# A minibinder against a Flavobacteriales DUF306 protein

The target, a DUF306 domain-containing protein from Flavobacteriales: MKTKYIILIVLFTGLMLSCGSTKTAINPDDKFLGDWSLIAQSTPQGDVPITMTITKNKVGGFAGSLSSMMGDFAMRNLILKAGVISCDFDVQGAIFEFKGVFSNDEFKGETLGPGQSYITNGKRKVD

The starting binder, a helical design of 63 residues: SNNERQANFAYRRIRDYLRQGDRRGARRQLRRFDRYMEEHMSREEIREYRRMFRRLRRRLAGQ

The predicted pose of the binder on its target:
Amino acid sequence: MKTKYIILIVLFTGLMLSCGSTKTAINPDDKFLGDWSLIAQSTPQGDVPITMTITKNKVGGFAGSLSSMMGDFAMRNLILKAGVISCDFDVQGAIFEFKGVFSNDEFKGETLGPGQSYITNGKRKVD
Amino acid sequence: SNNERQANFAYRRIRDYLRQGDRRGARRQLRRFDRYMEEHMSREEIREYRRMFRRLRRRLAGQ
């Protein structure tokens, strides 16, 4: 009983001191935040320019979107780790997948629809 | 050309939105195409495709 309260106080105090550090740890993949200018090649609509936007959500995870002549799509089930990105998105009820690899300011990937895929490459958008 | 493909896509999609009575969808698609023209077309191409879209723009301006 007395020992139980002493342990709780010590643990609480220790946790408060540890939690005094920054809420946001540096994530190595934070360097990929921002806008990326991509092209989905040889689609039925030709070569389609895509703006990929990667942001930080309120809980420190990643969020993103794909914007083009075809529409504006939120990335769902987004995983970005060690420079590898994957997600899916909904185009009028059809599930598309998007994935690729970052290398510095370049991106190499693909957009996968039902029964077809499109090379989707590009680079960080320059102002 | 790819610009022609993108223009034809935008034109058809705006027309389809208007047929459905979806004027907001039509305006969104027109804004996407305007952005595409600014980023990917020459001044002469922009003039050409603005002429092509003149009737659709008037329909979207409404009454």

The site has two main parts: the target's T43–D47 loop, which runs into a strand at V48 and P49, and its S68–D72 segment, which turns at M69 and M70. The binder faces them with helices 1 and 2. Every structure and binding effect here is a model's best estimate, and nothing has been measured.

Each step mutates the parent, meaning the best design so far, and is compared with it.

## The P49 edge and the Q45 loop

Is H40F likely to hurt the interaction with the target?

Prediction: No, it probably stays about the same. On helix 2, the binder's H40 rests against the target's P49, and F40 does likewise. Either flat ring seems an adequate partner for proline. The parent is unchanged.

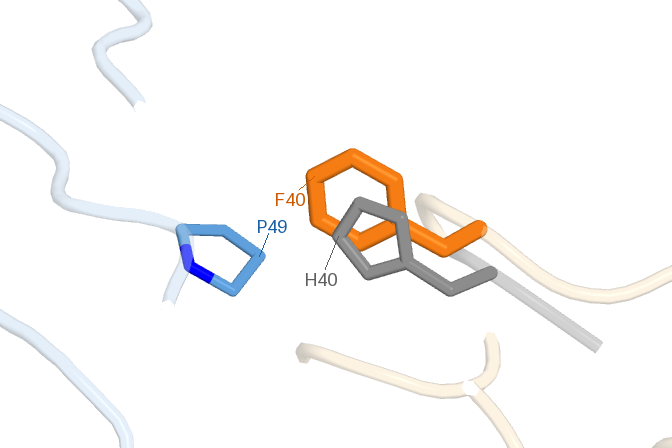
H40F beside the target's P49, with the old side chain in gray, the new one in orange and target residues in blue. These views use one predicted model apiece and draw its polar contacts as dashes; the text follows the consensus of the predictions, so the two can differ.

Is binding preserved in the N2E+R5F+A10V variant?

Prediction: No, it is greatly reduced. In the parent's helix 1, N2 lies against the target's D47 and hydrogen bonds to its backbone, while R5 grazes the target's Q45 and G46, and A10 its M69. The variant cannot be placed reliably. Glutamate might repel D47, but the three mutations cannot be separated here.

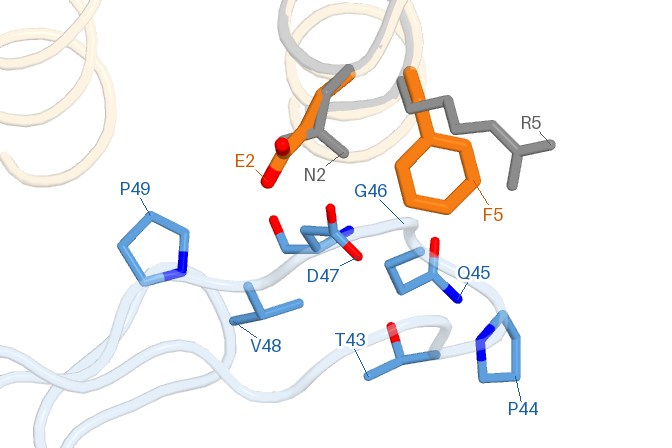
N2E and R5F, overlaid on the parent's pose, beside target residues T43 to P49.

Would you expect R5M to help this binder engage the target?

Prediction: No, it should hinder engagement severely. Methionine keeps much of arginine's length but lacks its charge, and the model no longer settles on a complex. R5's faint contact with the target's Q45 and G46 does not explain so large a loss.

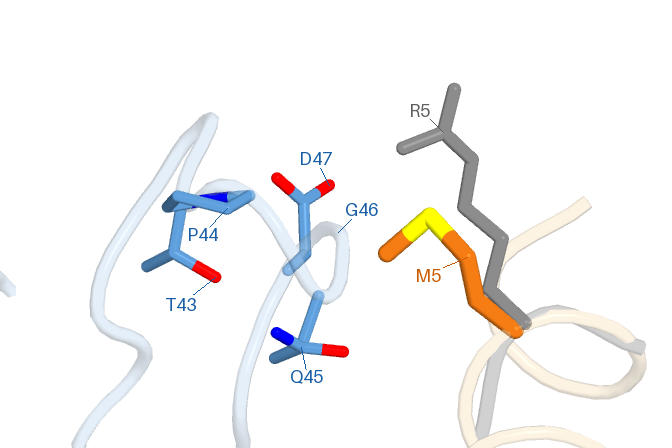
R5M, overlaid on the parent's pose, along the target's T43–D47 loop.

## The binding face of helix 1

Does R13E strengthen or weaken the complex?

Prediction: It weakens it greatly. The binder's R13 hydrogen bonds to the backbone of the target's M69 and M70, and with E13 the binding mode becomes uncertain. Arginine can donate hydrogen bonds to backbone carbonyls, whereas glutamate would probably just confront them with negative charge.

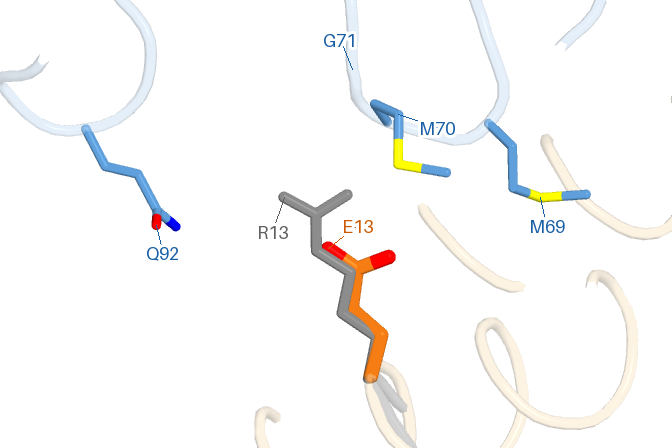
R13E, overlaid on the parent's pose, near the target's M69, M70, G71 and Q92.

What is the call on F9L: keep, cut or indifferent?

Prediction: Cut; binding worsens sharply. The binder's F9 sits against the target's Q45, M69 and M70, bridging both parts of the site. L9 yields no dependable complex. Leucine is also hydrophobic, but it may lack the reach and flat face to cover all three.

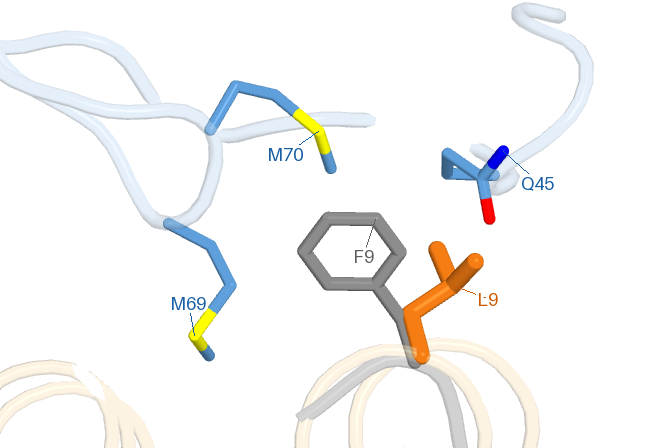
F9L, overlaid on the parent's pose, among the target's Q45, M69 and M70.

Is R5H likely to hurt the interaction?

Prediction: Yes, badly. A shorter, mostly neutral ring replaces the arginine that skims the target's Q45 and G46, and the binder's placement becomes unclear. Since methionine also fails here, arginine's charge or its hydrogen-bonding tip may matter more than the contacts suggest.

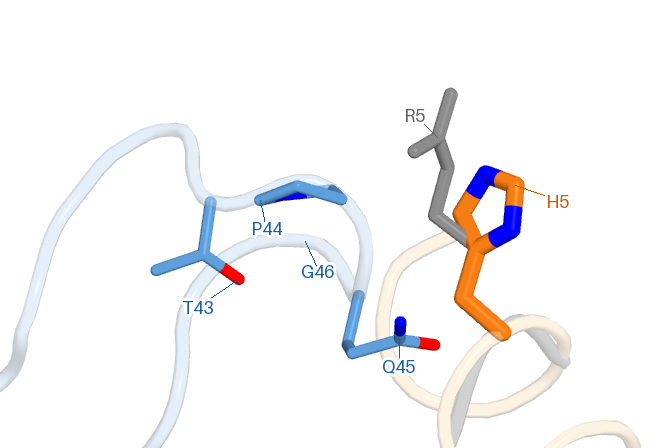
R5H, overlaid on the parent's pose, next to target residues T43 to G46.

Does binding survive N2Y+F9Q+R13N?

Prediction: No, it falls steeply. These mutations replace the binder's hydrogen-bonding partner for D47, its ring against Q45 and the methionines, and its long arm to the M69–M70 backbone. No convincing arrangement remains. Positions 9 and 13 are already sensitive alone, so this says little about tyrosine at 2.

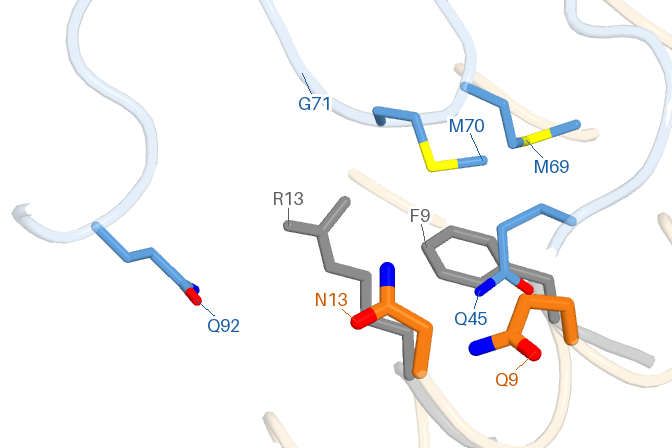
F9Q and R13N, overlaid on the parent's pose, with the target's Q45, M69, M70, G71 and Q92.

Should R5W+A10F+R32H help the binder engage?

Prediction: No, it should be a major hindrance. Large rings replace R5 and A10, which only brush the target. On helix 2, histidine replaces R32, which lies against the target's M69 and G71 and forms a salt bridge with its D72. The model cannot position this variant with confidence. Crowding and loss of positive charge are both plausible causes.

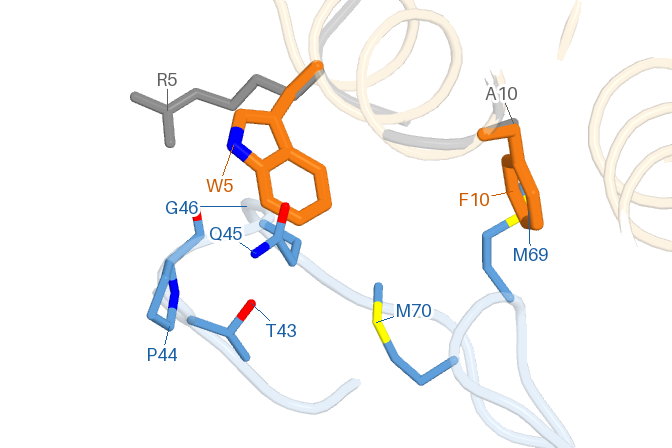
R5W and A10F, overlaid on the parent's pose, near the target's T43–G46, M69 and M70.

Does R12S strengthen or weaken the complex?

Prediction: Neither, to any clear degree. The binder's R12 only just reaches the target's Q45, and S12 makes no lasting contact. This arginine appears dispensable, although R5, with similarly light contact, does not. The parent is still the starting design.

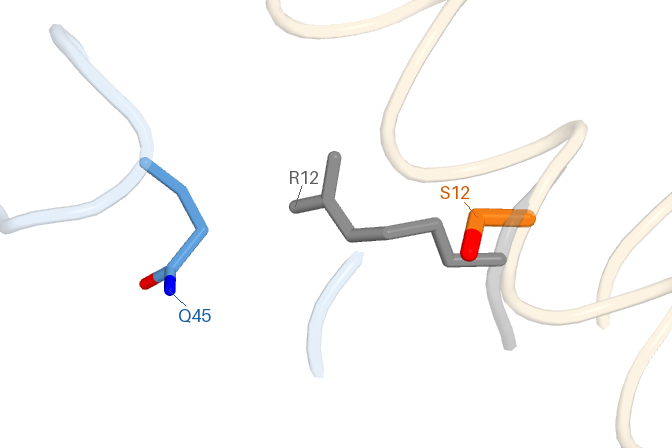
R12S near the target's Q45.

Keep, cut or indifferent on Q6L?

Prediction: Keep; binding improves. The binder's Q6 hydrogen bonds to the backbone of the target's Q45 and D47. L6 gives up those bonds and nestles against Q45. Hydrogen bonds must compete with water, so a nonpolar contact may be worth more here, and leucine also favors a helix. The Q6L variant becomes the parent.

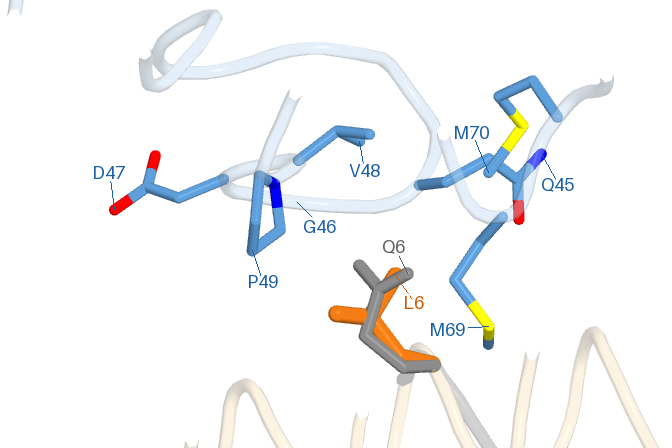
Q6L with the target's Q45–P49, M69 and M70.

Will R13I hurt the interaction?

Prediction: Yes, very much. In the current parent, R13 hydrogen bonds to the backbone of the target's M70. Isoleucine cannot do that, and the complex is no longer well defined. Despite the nearby methionines, this position seems to need a hydrogen bond donor.

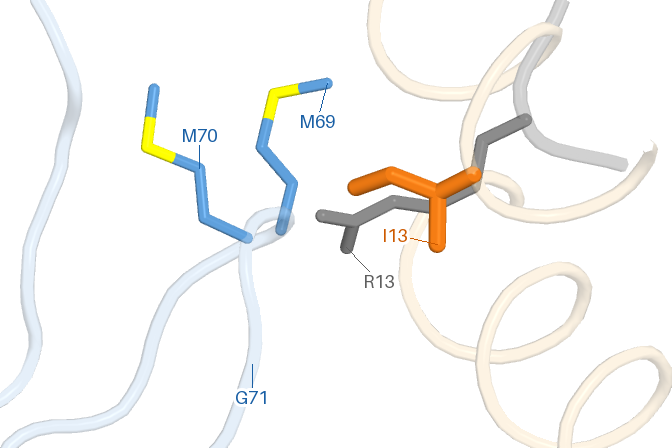
R13I beside the target's M69, M70 and G71.

## Helix 2 and the helix beyond it

Is binding preserved with H40F+I46R+M52R?

Prediction: Preserved and improved. F40 leans on the target's P49, as H40 does. The binder's positions 46 and 52, on helix 3, have no steady contact with the target before or after. H40F alone makes little difference in the starting design, so the arginines may contribute through overall charge or the binder's fold, but the contacts do not explain the gain. All three mutations are carried forward.

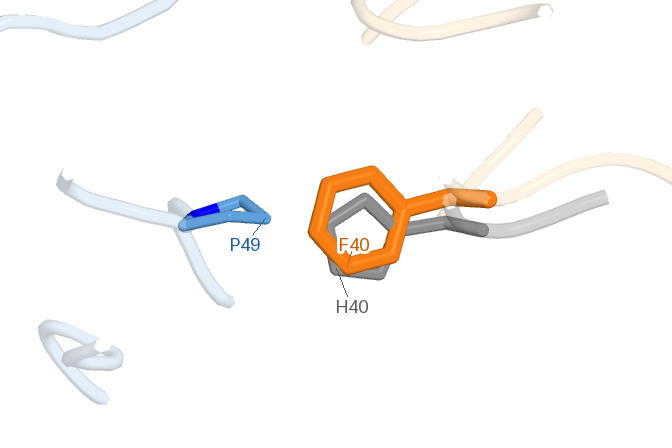
H40F against the target's P49.

Would you expect F33M to help engagement?

Prediction: Yes, it should help. Both F33 and M33, on helix 2, contact the target's M69, and the binder's A10 now presses against M69 too. A slimmer, more flexible side chain may let that methionine settle more snugly between the helices. F33M joins the parent.

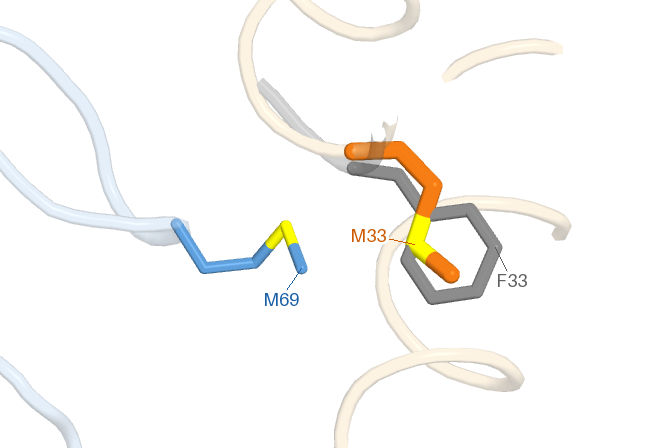
F33M against the target's M69.

## Around the target's M69–D72 segment

Does A10V strengthen or weaken the complex?

Prediction: It weakens it drastically. The parent's A10 lies directly against the target's M69, and with V10 the model finds no trustworthy fit. There is probably little room beyond a methyl group, and valine is also less suited to a helix. This fits the earlier losses in combinations containing A10V or A10F.

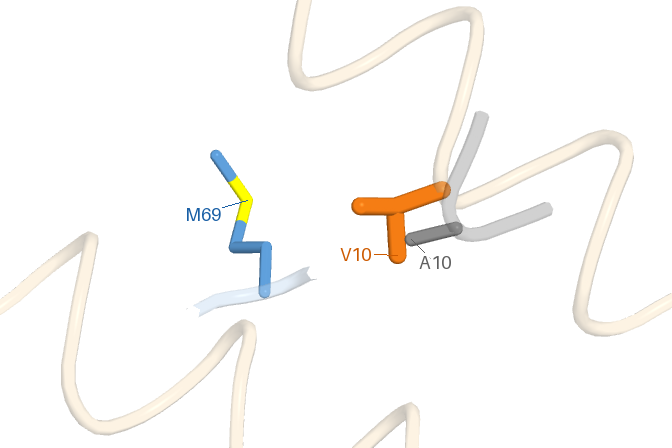
A10V beside the target's M69.

What is the call on R13Q+Q29F+G62S?

Prediction: Cut; binding is far worse. The binder's R13 and Q29 hydrogen bond to the backbone of the target's M70 and M69, respectively, while G62, in the binder's tail, makes no regular contact. The variant's position is unresolved. Glutamine may be too short to replace R13, and phenylalanine cannot replace Q29's bond, though neither mutation is tested alone.

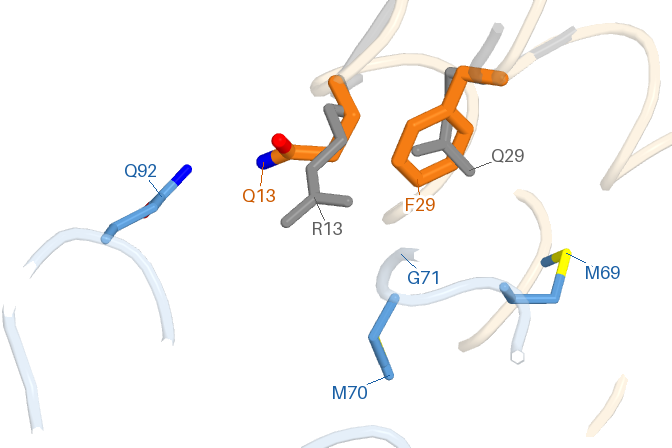
R13Q and Q29F near the target's M69, M70, G71 and Q92.

Is F9W likely to hurt the interaction?

Prediction: Yes, it likely does. W9 touches the same target residues as F9, namely Q45, M69 and M70, but the binder's R13 loses its hydrogen bond to the M70 backbone. The larger ring may fit only by displacing its neighbors.

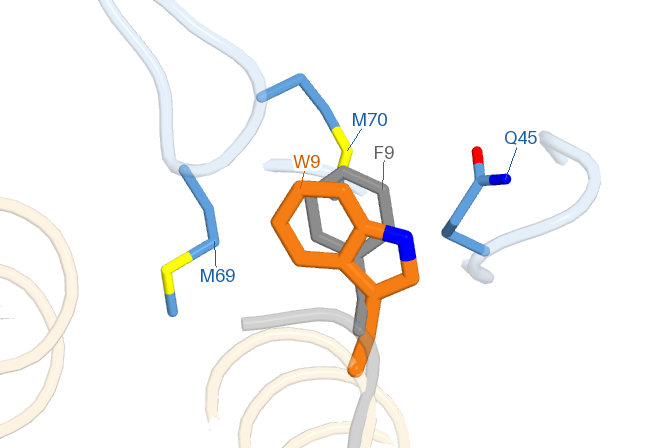
F9W among the target's Q45, M69 and M70.

Does binding hold up in the F9M variant?

Prediction: No, it drops a long way. M9 still reaches the target's Q45, M69 and M70, but the binder's L6 loses its contact with Q45, and A10 with M69. Given the results for leucine and tryptophan, phenylalanine's particular size and shape seem to seat helix 1.

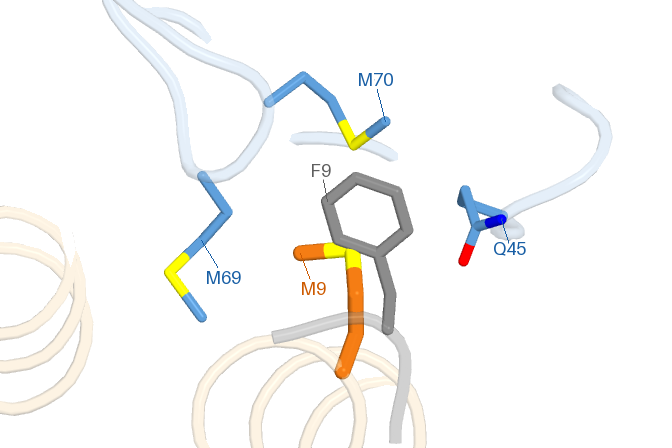
F9M with the target's Q45, M69 and M70.

Would R5Q+R32Q+E39K help this binder engage the target?

Prediction: No, it should hinder engagement greatly. In this parent, R5 rests on the target's Q45, R32 lies over its M69 and G71 while pairing with D72, and E39 forms a salt bridge with its K125. The variant has no reliable docked position. Q32 lacks the charge to pair with D72, and K39 could repel K125, but changing R5 may be damaging enough by itself. The parent stays.

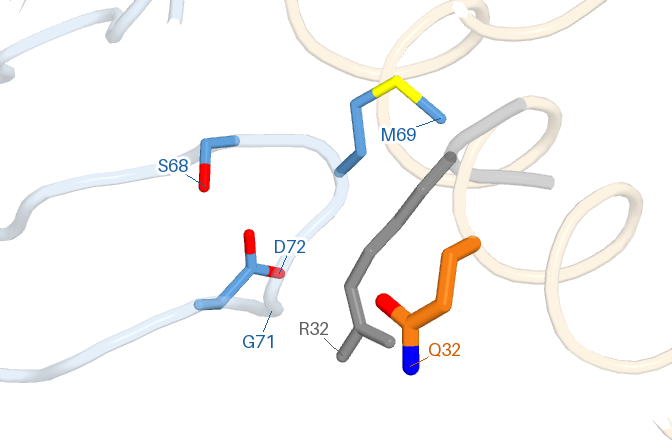
R32Q beside the target's S68, M69, G71 and D72.

## What this target wants

The best design carries Q6L+F33M+H40F+I46R+M52R. It is predicted to bind far better than the starting design, with a confidently modelled interface.

Its sequence: SNNERLANFAYRRIRDYLRQGDRRGARRQLRRMDRYMEEFMSREERREYRRRFRRLRRRLAGQ

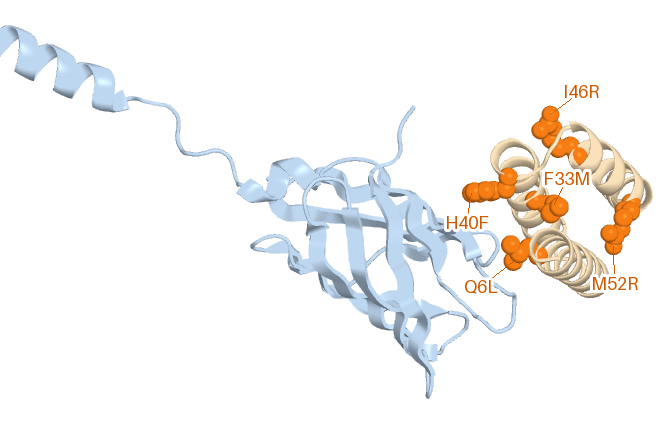
The whole final complex, with the target in pale blue, the binder in pale orange and the side chains that differ from the start as orange spheres.

The predictions favor a close-fitting, largely nonpolar surface around the target's M69, M70 and Q45. On the binder, that means phenylalanine at 9, a small alanine at 10, leucine at 6 and a flexible methionine at 33. Y36 spans the target's M69 and P49, and either histidine or phenylalanine at 40 can cover P49.

Around this core, they favor arginine at 13, reaching the target's M70 backbone, and arginine at 5, beside its Q45. The modelled rim also pairs the binder's N2 with the D47 backbone, Q29 with the M69 backbone, R32 and R35 with D72, and E39 with K125. None of these rim residues is mutated alone, so their individual worth is uncertain, as is that of the arginines at 46 and 52. Position 12 tolerates serine.

The predictions argue against replacing R5 or R13, enlarging A10, or exchanging F9 for either a nonaromatic side chain or a bigger ring.